An antibody Fv against a bacterial DUF493 protein

One arginine stands out on our target, a bacterial DUF493 domain-containing protein. It sits at the start of a helix, and loops from both chains of our antibody Fv gather around it. Every structure and outcome here is computed, so statements about binding describe a predicted interface that no experiment has tested.

The target sequence is MIDTEFRSEERFARLSIAYDTAEEKECVSSHVDSIIAKYARKPEEIYTTKVANGKEVLVIEYHDCDRQTGDIFEEIMKSLNITCCS

The starting design is VH: QVQLVQSGAEVKKPGASVKVSCKASGYNFTDYPMHWVRQAPGQGLEWMGETTSVPSMITYNEKFKGKATMTRDTSTSTAYMELSSLRSEDTAVYYCTILPGLDNPFNYWGQGTLVTVSS VL: DIVMTQTPLSLSVTPGQPASISCRSSQSVVNSNGNTLLEWYLQKPGQSPKLLIYKVSNRYSGVPDRFSGSGSGTGFTLKISRVEAEDVGVYYCFQSTFYPLTFGGGTKLEIK

Folding the sequences together gives this model.
């Protein structure tokens, strides 16, 4: 199951995408990379980590309050919901 | 023929809550964010926040965090804004609106909902 | 927050004469990609706001060509080449490039 968490603060926006399987990881990574590549504005941070329950999470951070960052994250979440969750 | 039709005027006492609705028609509801803007009597416009078709993705103006809760129901094409712990300074007209983005020039406003908070 | 300051606060214009409204932001409203989401709205008495100009200088559909917008960085101007009675109301500039999105304080236009 793919789960997402969006967090917006004055100087950063973060999207965290949790997944369970290697197939989900590949789907998430592929779509995130494809979408980010479309934009000149690149994230300051993109990395994987593990959270307390042992799940692997892909984390994407932009360090600004640019409205365009919200549009990029919305596109990512919509794409994952259509492609990786079906 | 895009329309944003808001719920009717409300009169509330301090401490109460109110939930304003905004029913959208004439476009695919999930294609555009919905914004909320307030206007206190005789005052200017103030942006309150933005919802998207992704339920967890909401951006509030910090001034209204804890006061406003913005939600959507895609099955009815309706956006909602709930104001809690109402005070007299929350008296205002509240608008739902679709604002222009980078690639879309679309702009539509609801007719506004007057919320009056008085003892 | 980016503060949008409009001048004048009000103006009274003879029909057929030009009008100019200024909007200045407390910091740049241009993002790292060069995009400037700067808009002008007119709110006529008793009505919802209506978009006139988006992205600094583009007229919204149905807006007469007597309205024009210009500016860059922190300084923006709305011009009305020939004011008409239907132009009465309050004009707001609005930056929607950066969160939180912020309006100017408004400029009331009247006919004298």
């Amino acid at each position: 199951m793919i789960d997402t968490e969006f967090r917006s603060e004055e100087r950063f926006a973060r999207l965290s995408i949790a997944y369970d399987t290697a197939e989900e990881k590949e789907c998430v990574s592929s779509h995130v990379d494809s979408i980010i590549a479309k934009y000149a504005r690149k994230p300051e941070e993109i990395y994987t980590t593990k959270v307390a329950n042992g799940k692997e999470v892909l984390v994407i951070e932009y360090h600004d309050c640019d409205r365009q960052t919200g549009d990029i994250f919305e596109e990512i979440m919509k794409s994952l919901n259509i492609t990786c969750c079906s | 023929q895009v329309q944003l039709v808001q719920s009717g005027a409300e009169v509330k006492k301090p401490g109460a809550s109110v939930k304003v609705s905004c029913k959208a028609s004439g476009y695919n509801f999930t294609d555009y964010p919905m914004h909320w803007v307030r206007q206190a009597p005789g005052q200017g416009l103030e942006w309150m926040g933005e919802t998207t078709s992704v339920p967890s993705m909401i951006t509030y103006n910090e001034k209204f965090k804890g006061k406003a809760t913005m939600t959507r129901d895609t099955s009815t094409s309706t956006a909602y804004m709930e104001l809690s712990s109402l005070r007299s300074e929350d008296t205002a007209v509240y608008y739902c609106t679709i604002l222009p983005g980078l690639d879309n020039p679309f702009n539509y406003w609801g007719q506004g909902t007057l919320v009056t908070v008085s003892s | 927050d980016i503060v949008m300051t409009q001048t004048p606060l009000s103006l009274s214009v003879t029909p057929g004469q030009p009008a100019s409204i200024s909007c200045r932001s407390s910091q740049s409203v241009v993002n790292s990609n060069g995009n400037t989401l700067l808009e002008w709205y007119l709110q006529k008495p008793g009505q919802s706001p209506k978009l006139l100009i988006y992205k600094v200088s583009n007229r919204y559909s149905g807006v007469p060509d007597r309205f024009s917008g210009s500016g860059s960085g922190t300084g923006f101007t709305l011009k009305i080449s020939r004011v008409e009675a239907e132009d009465v109301g309050v004009y707001y500039c609005f930056q929607s490039t950066f969160y939180p999105l912020t309006f100017g304080g408004g400029t009331k236009l009247e006919i004298k």

H: and L: mark the antibody's heavy and light chains, each numbered sequentially, and residues without a prefix belong to the target. The arginine is Arg67. CDR-L3 and CDR-H3 hydrogen-bond to it, CDR-L1 meets its neighbours Asp66 and Gln68, and CDR-H2 lies farther along the helix. We compare each candidate with the reference, the best design so far.

We begin in CDR-L1 with L:Asn33 to Leu, where the asparagine hydrogen-bonds to Gln68. The swap is predicted to diminish binding, and no reliable pose emerges. Leucine's side chain cannot hydrogen-bond, which suggests this spot prefers a polar group.

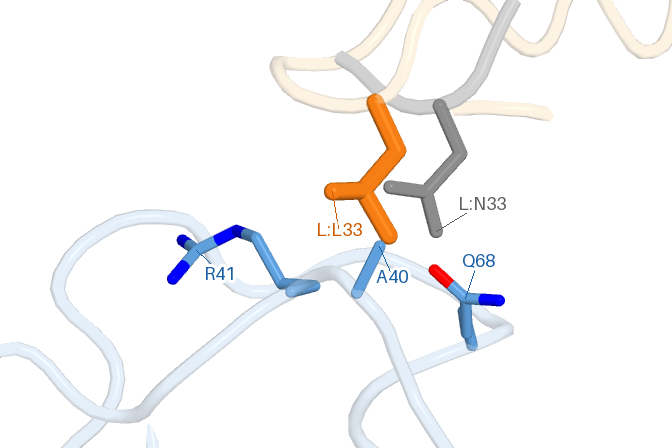
L:Asn33 to Leu near Ala40, Arg41 and Gln68, with the old side chain gray, the new one orange and target residues blue. The close-ups each come from a single predicted structure, whose polar contacts are dashed; the description keeps to bonds found in a majority of the models.

In the same loop, L:Leu37 to Gln replaces a side chain resting against Arg67. Predicted binding hardly moves. Glutamine only grazes the arginine, so that packing seems to contribute little.

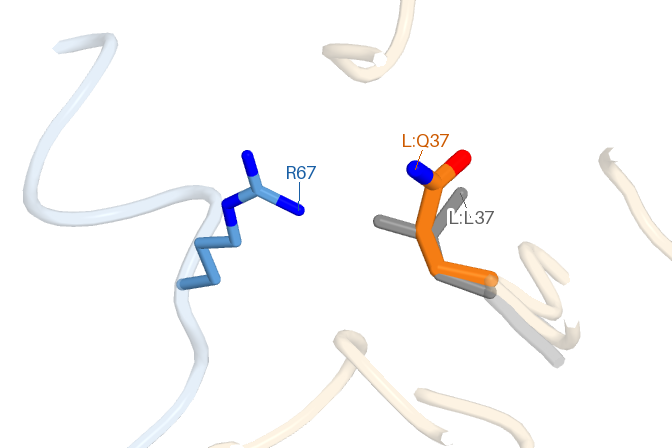
L:Leu37 to Gln beside Arg67.

H:Leu102 to Arg changes a CDR-H3 residue lying against Gln68. We expect a binder of similar strength. Arginine keeps the contact, probably through its long hydrocarbon stem, while L:Leu37 slips off Arg67.

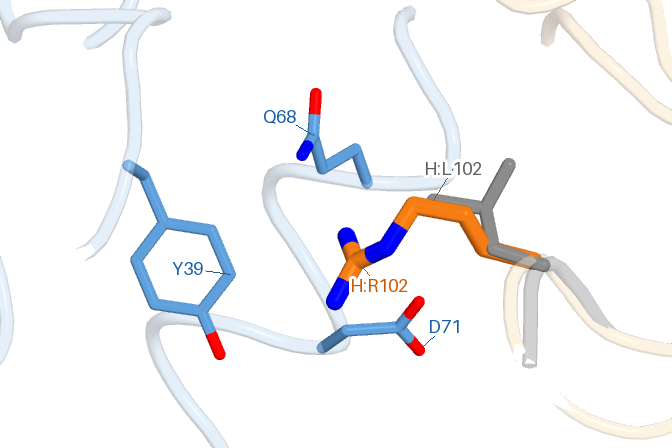
H:Leu102 to Arg near Tyr39, Gln68 and Asp71.

In CDR-L3 we try L:Thr97 to Val, at a residue whose backbone hydrogen-bonds to that of Arg67. This is predicted to destabilize the complex, and the model finds no convincing placement. Valine has the same backbone, so the contacts leave this unexplained; perhaps the hydroxyl helps shape the loop.

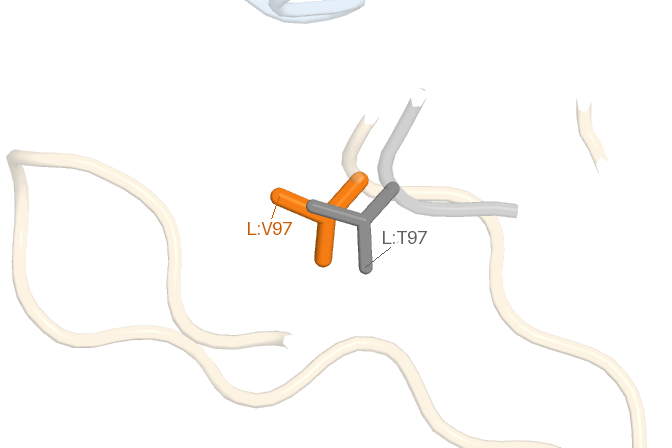
L:Thr97 to Val, with no target residue close enough to draw.

H:Gly101 to Ser adds a side chain where CDR-H3 just brushes Arg67. The complex is predicted to be about as stable as before. Serine makes equally faint contact and apparently adds nothing.

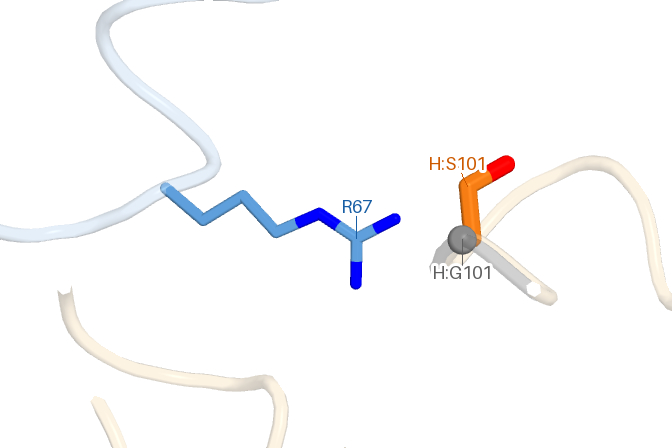
H:Gly101 to Ser beside Arg67.

L:Asn35 to Asp puts a charge on a CDR-L1 residue that skims Gln68. Expected binding stays level. The similarly shaped aspartate also skims Gln68, so the charge seems tolerated.

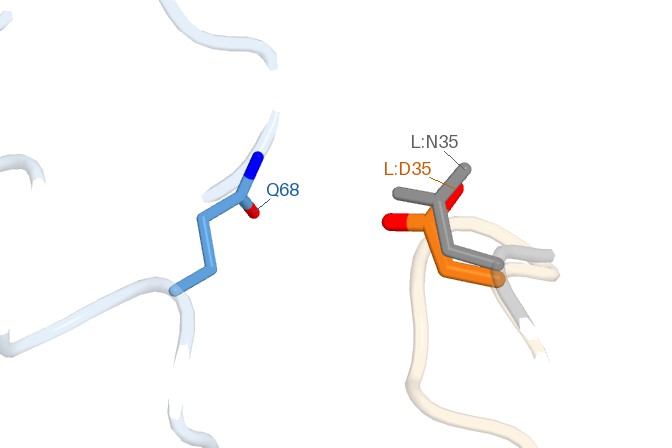
L:Asn35 to Asp beside Gln68.

Now we combine L:Asn31 to Thr, L:Leu37 to Arg and L:Ser96 to Arg. The asparagine hydrogen-bonds to Asp66, the leucine leans on Arg67, and the serine hydrogen-bonds to Arg67 through both backbone and side chain. This candidate is expected to be a much weaker binder. It has no dependable pose. Crowding two positive charges around Arg67 is a plausible cause, though we cannot separate the swaps.

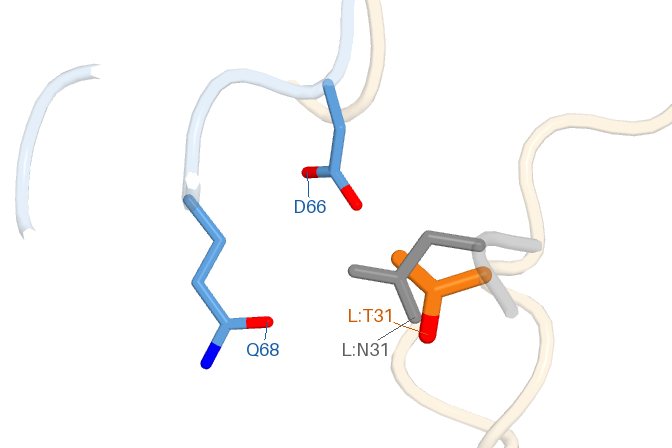
L:Asn31 to Thr near Asp66 and Gln68, with the variant laid onto the earlier design's pose.

The next candidate carries H:Thr52 to Trp, L:Ser96 to Thr and L:Leu101 to Tyr. The threonine, in CDR-H2, scarcely reaches Glu74, while the serine and leucine both hold Arg67. Together they are predicted to diminish binding, leaving the pose uncertain. All add bulk and might crowd the arginine, but none can be singled out.

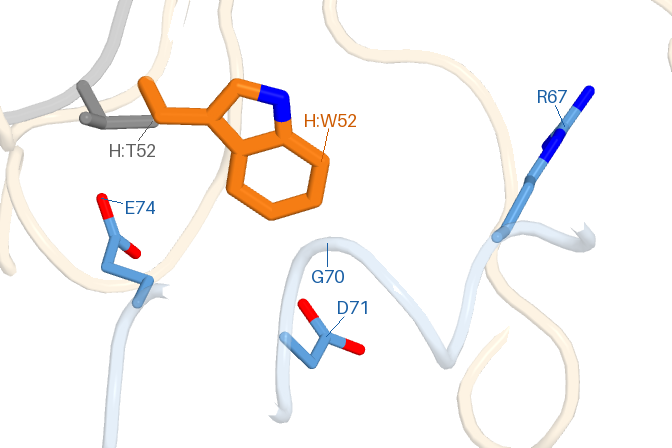
H:Thr52 to Trp among Arg67, Gly70, Asp71 and Glu74.

H:Leu102 to Ile, L:Asn31 to Lys and L:Leu37 to Ser alter the contacts with Gln68, Asp66 and Arg67, respectively. The prediction is a weaker binder, with no settled pose. Losing the asparagine's hydrogen bond may matter, although the other swaps could share responsibility. Our reference is still the starting design.

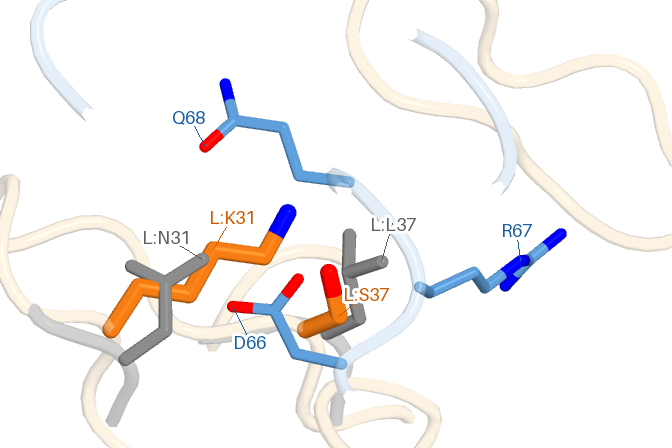
L:Asn31 to Lys and L:Leu37 to Ser near Asp66, Arg67 and Gln68.

Over in CDR-H1, H:Thr30 to Trp enlarges a residue at the fringe of Lys78. Predicted binding is essentially unchanged. Its backbone now hydrogen-bonds to Lys78 and L:Asn33 meets Arg41, but L:Leu37 leaves Arg67 and L:Tyr99 stops packing against Cys65. Gains and losses may cancel.

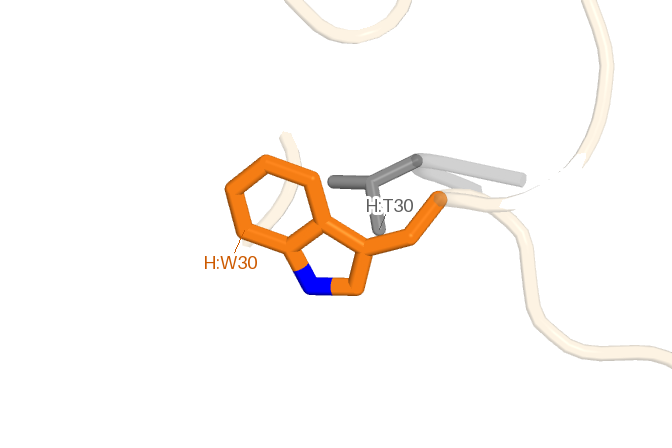
H:Thr30 to Trp, with no target residue close enough to draw.

H:Thr59 to Trp changes a CDR-H2 residue that makes glancing contact with Phe6 and Ser8. This swap is predicted to boost binding. The indole spreads over Phe6, Ser8, Ala13, Cys65, Thr69 and Gly70, probably filling a hollow between strands and helix that threonine left open. Elsewhere, H:Lys65 hydrogen-bonds to the Ser8 backbone and L:Gln27 to Arg11, while L:Phe98 lets go of Cys65. This becomes our reference.

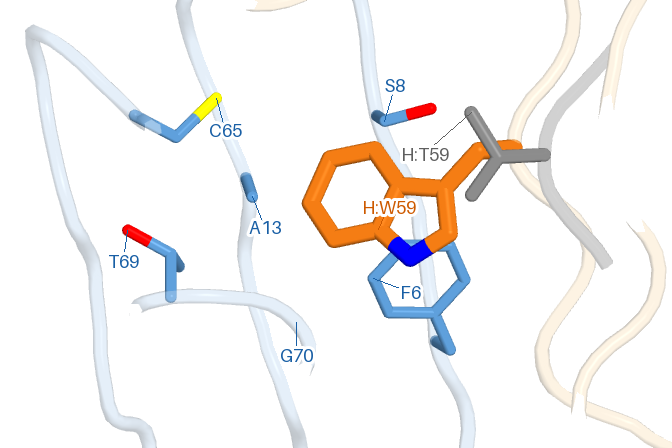
H:Thr59 to Trp against Phe6, Ser8, Ala13, Cys65, Thr69 and Gly70.

On that background comes H:Thr52 to Arg, where the threonine has only a faint contact with Glu74. The swap is predicted to stabilize the complex greatly. Arginine lies across Gly70 and forms salt bridges with Asp71 and Glu74, acids about one helical turn apart. That pairing likely outweighs the like charge of nearby Arg67. H:Ser53 also gains a backbone hydrogen bond to Glu74 and H:Lys65 a salt bridge with Glu9, though L:Gln27 releases Arg11. We carry the arginine forward.

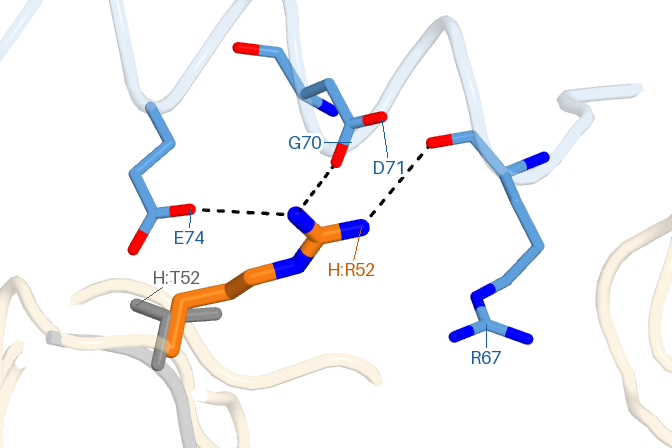
H:Thr52 to Arg among Arg67, Gly70, Asp71 and Glu74.

Next are H:Arg52 to Glu, H:Leu102 to Thr and L:Leu37 to Trp, replacing the bridge to both acids and the packing on Gln68 and Arg67. Here we expect a far weaker binder. The threonine hydrogen-bonds to Asp71 and the tryptophan still meets Arg67, but glutamate faces the like charge of Glu74, and L:Tyr99 loses its backbone bond to Cys65. Charge reversal is the likeliest cause, though it is not isolated.

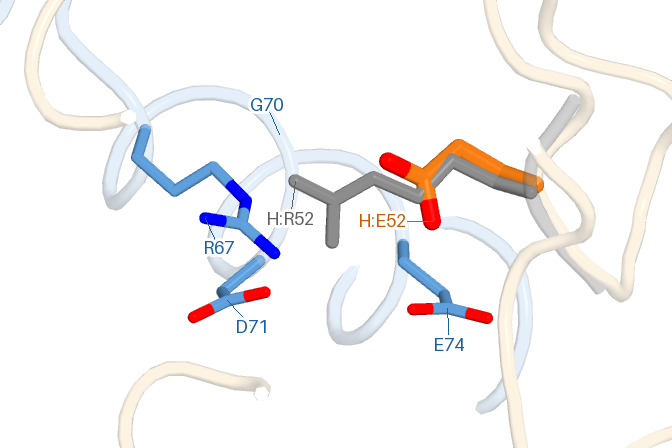
H:Arg52 to Glu among Arg67, Gly70, Asp71 and Glu74.

Another candidate combines H:Arg52 to Tyr, L:Asn31 to Ser and L:Thr97 to Arg, at residues engaging the two acids, Asp66 and the Arg67 backbone, respectively. The set is predicted to diminish binding sharply. Tyrosine covers Gly70 and Glu74 and hydrogen-bonds to Asp71, but offers no charge. The serine has no lasting contact, and hydrogen bonds to Gln68 and Cys65 disappear. The new arginine keeps the backbone bond and pairs with Asp66, apparently too little to offset these losses.

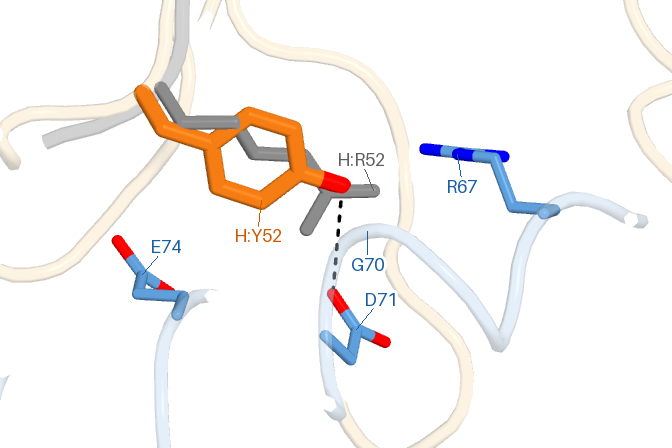
H:Arg52 to Tyr among Arg67, Gly70, Asp71 and Glu74.

L:Tyr99 to Phe removes a hydroxyl from a CDR-L3 residue that rests on Cys65, Asp66 and Arg67 and bonds backbone to backbone with Cys65. The predicted effect is to destabilize the complex. Phenylalanine retains only the Arg67 packing, suggesting the hydroxyl helps seat the ring and its loop.

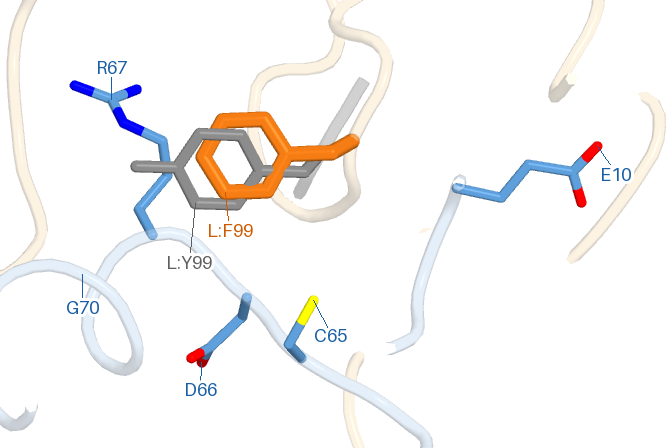
L:Tyr99 to Phe near Glu10, Cys65, Asp66 and Arg67.

Back in CDR-L1, we make L:Ser32 to Asp, L:Asn33 to Asp and L:Thr36 to Ile. The serine brushes Arg41, the asparagine hydrogen-bonds to Gln68, and the threonine has no steady partner. This candidate is expected to be a stronger binder. L:Asp32 settles against Arg41, while L:Asp33 nestles against Tyr39, Ala40 and Gln68 and hydrogen-bonds to the backbone of Ala40 and Arg41. The isoleucine stays clear of the target. Carboxylates suit backbone amides and a nearby arginine, which may explain the gain, but the credit belongs to the set. All three enter the reference.

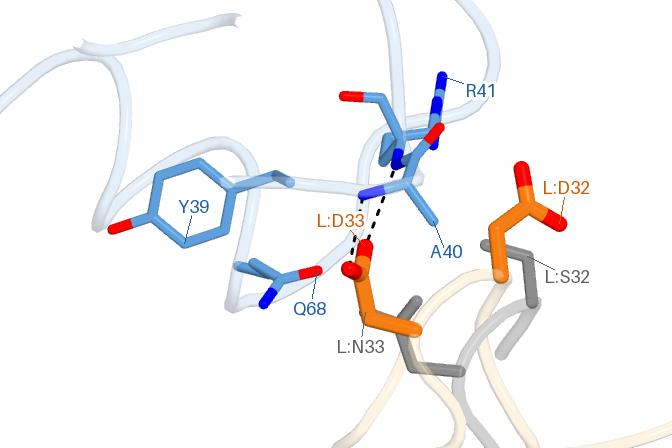
L:Ser32 to Asp and L:Asn33 to Asp near Tyr39, Ala40, Arg41 and Gln68.

L:Asn35 to Ser shortens the residue skimming Gln68. We get a predicted destabilization of the complex. Serine loses touch with the target, L:Asn31 loses its hydrogen bond to Asp66, and H:Val54 lifts off Glu74. Since aspartate was tolerated earlier, a side chain of asparagine's shape may brace CDR-L1.

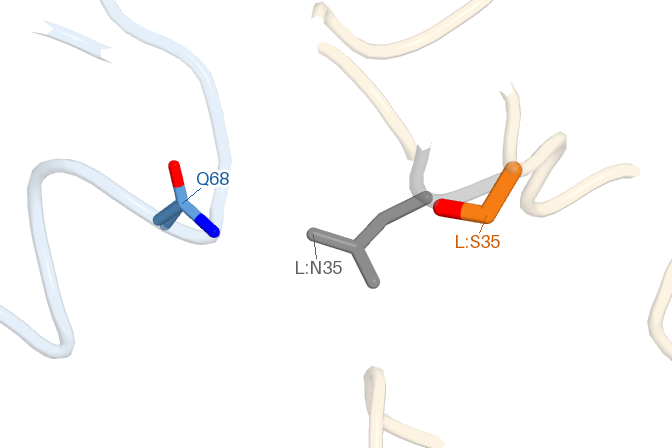
L:Asn35 to Ser beside Gln68.

H:Met34 to Ile changes a CDR-H1 residue with no regular target contact. The prediction shows no real change in binding. Isoleucine also stays off the interface, which probably explains why, and we keep the methionine.

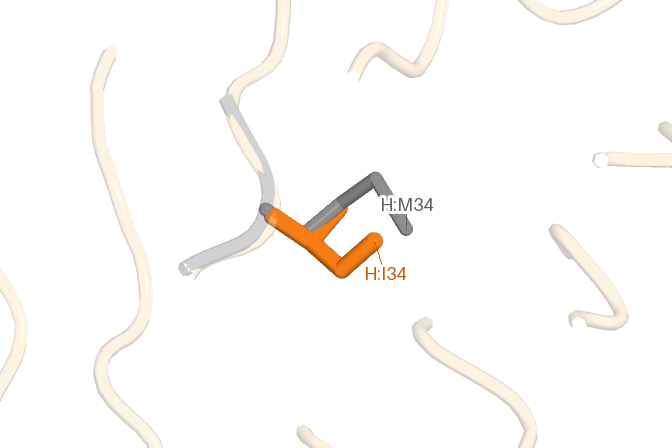
H:Met34 to Ile, with no target residue close enough to draw.

The best design overall therefore carries H:Thr52 to Arg, H:Thr59 to Trp, L:Ser32 to Asp, L:Asn33 to Asp and L:Thr36 to Ile. It is expected to be a much stronger binder than the start, and its interface is modelled with confidence.

Its sequence is VH: QVQLVQSGAEVKKPGASVKVSCKASGYNFTDYPMHWVRQAPGQGLEWMGETRSVPSMIWYNEKFKGKATMTRDTSTSTAYMELSSLRSEDTAVYYCTILPGLDNPFNYWGQGTLVTVSS VL: DIVMTQTPLSLSVTPGQPASISCRSSQSVVNDDGNILLEWYLQKPGQSPKLLIYKVSNRYSGVPDRFSGSGSGTGFTLKISRVEAEDVGVYYCFQSTFYPLTFGGGTKLEIK

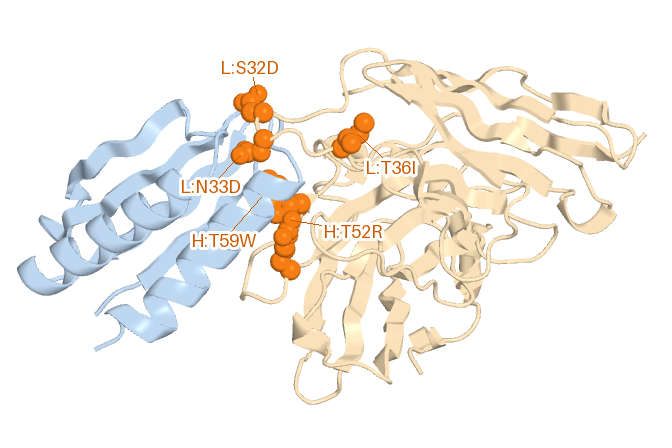
The final complex, with the target pale blue, the binder pale orange and side chains that differ from the start as orange spheres.

So what does this target want? The predictions favor an intact cradle for Arg67: a salt bridge from H:Glu50, hydrogen bonds from L:Ser96 and the backbones of L:Thr97 and H:Pro100, and packing from L:Tyr99 and L:Leu101. Beside it, they favor a long positive side chain at H:52 for Asp71 and Glu74, and a large aromatic at H:59 between Phe6 and Gly70. In CDR-L1 they favor aspartates at L:32 and L:33 facing the Tyr39 to Arg41 loop, tested only as part of a set, with asparagines kept at L:31 and L:35.

The predictions argue against leucine at L:33, serine at L:35, and removing the hydroxyl from L:Thr97 or L:Tyr99. Less directly, since those swaps came in groups, they disfavor giving up the positive charge at H:52 and pressing bulky or positive side chains into Arg67's cradle.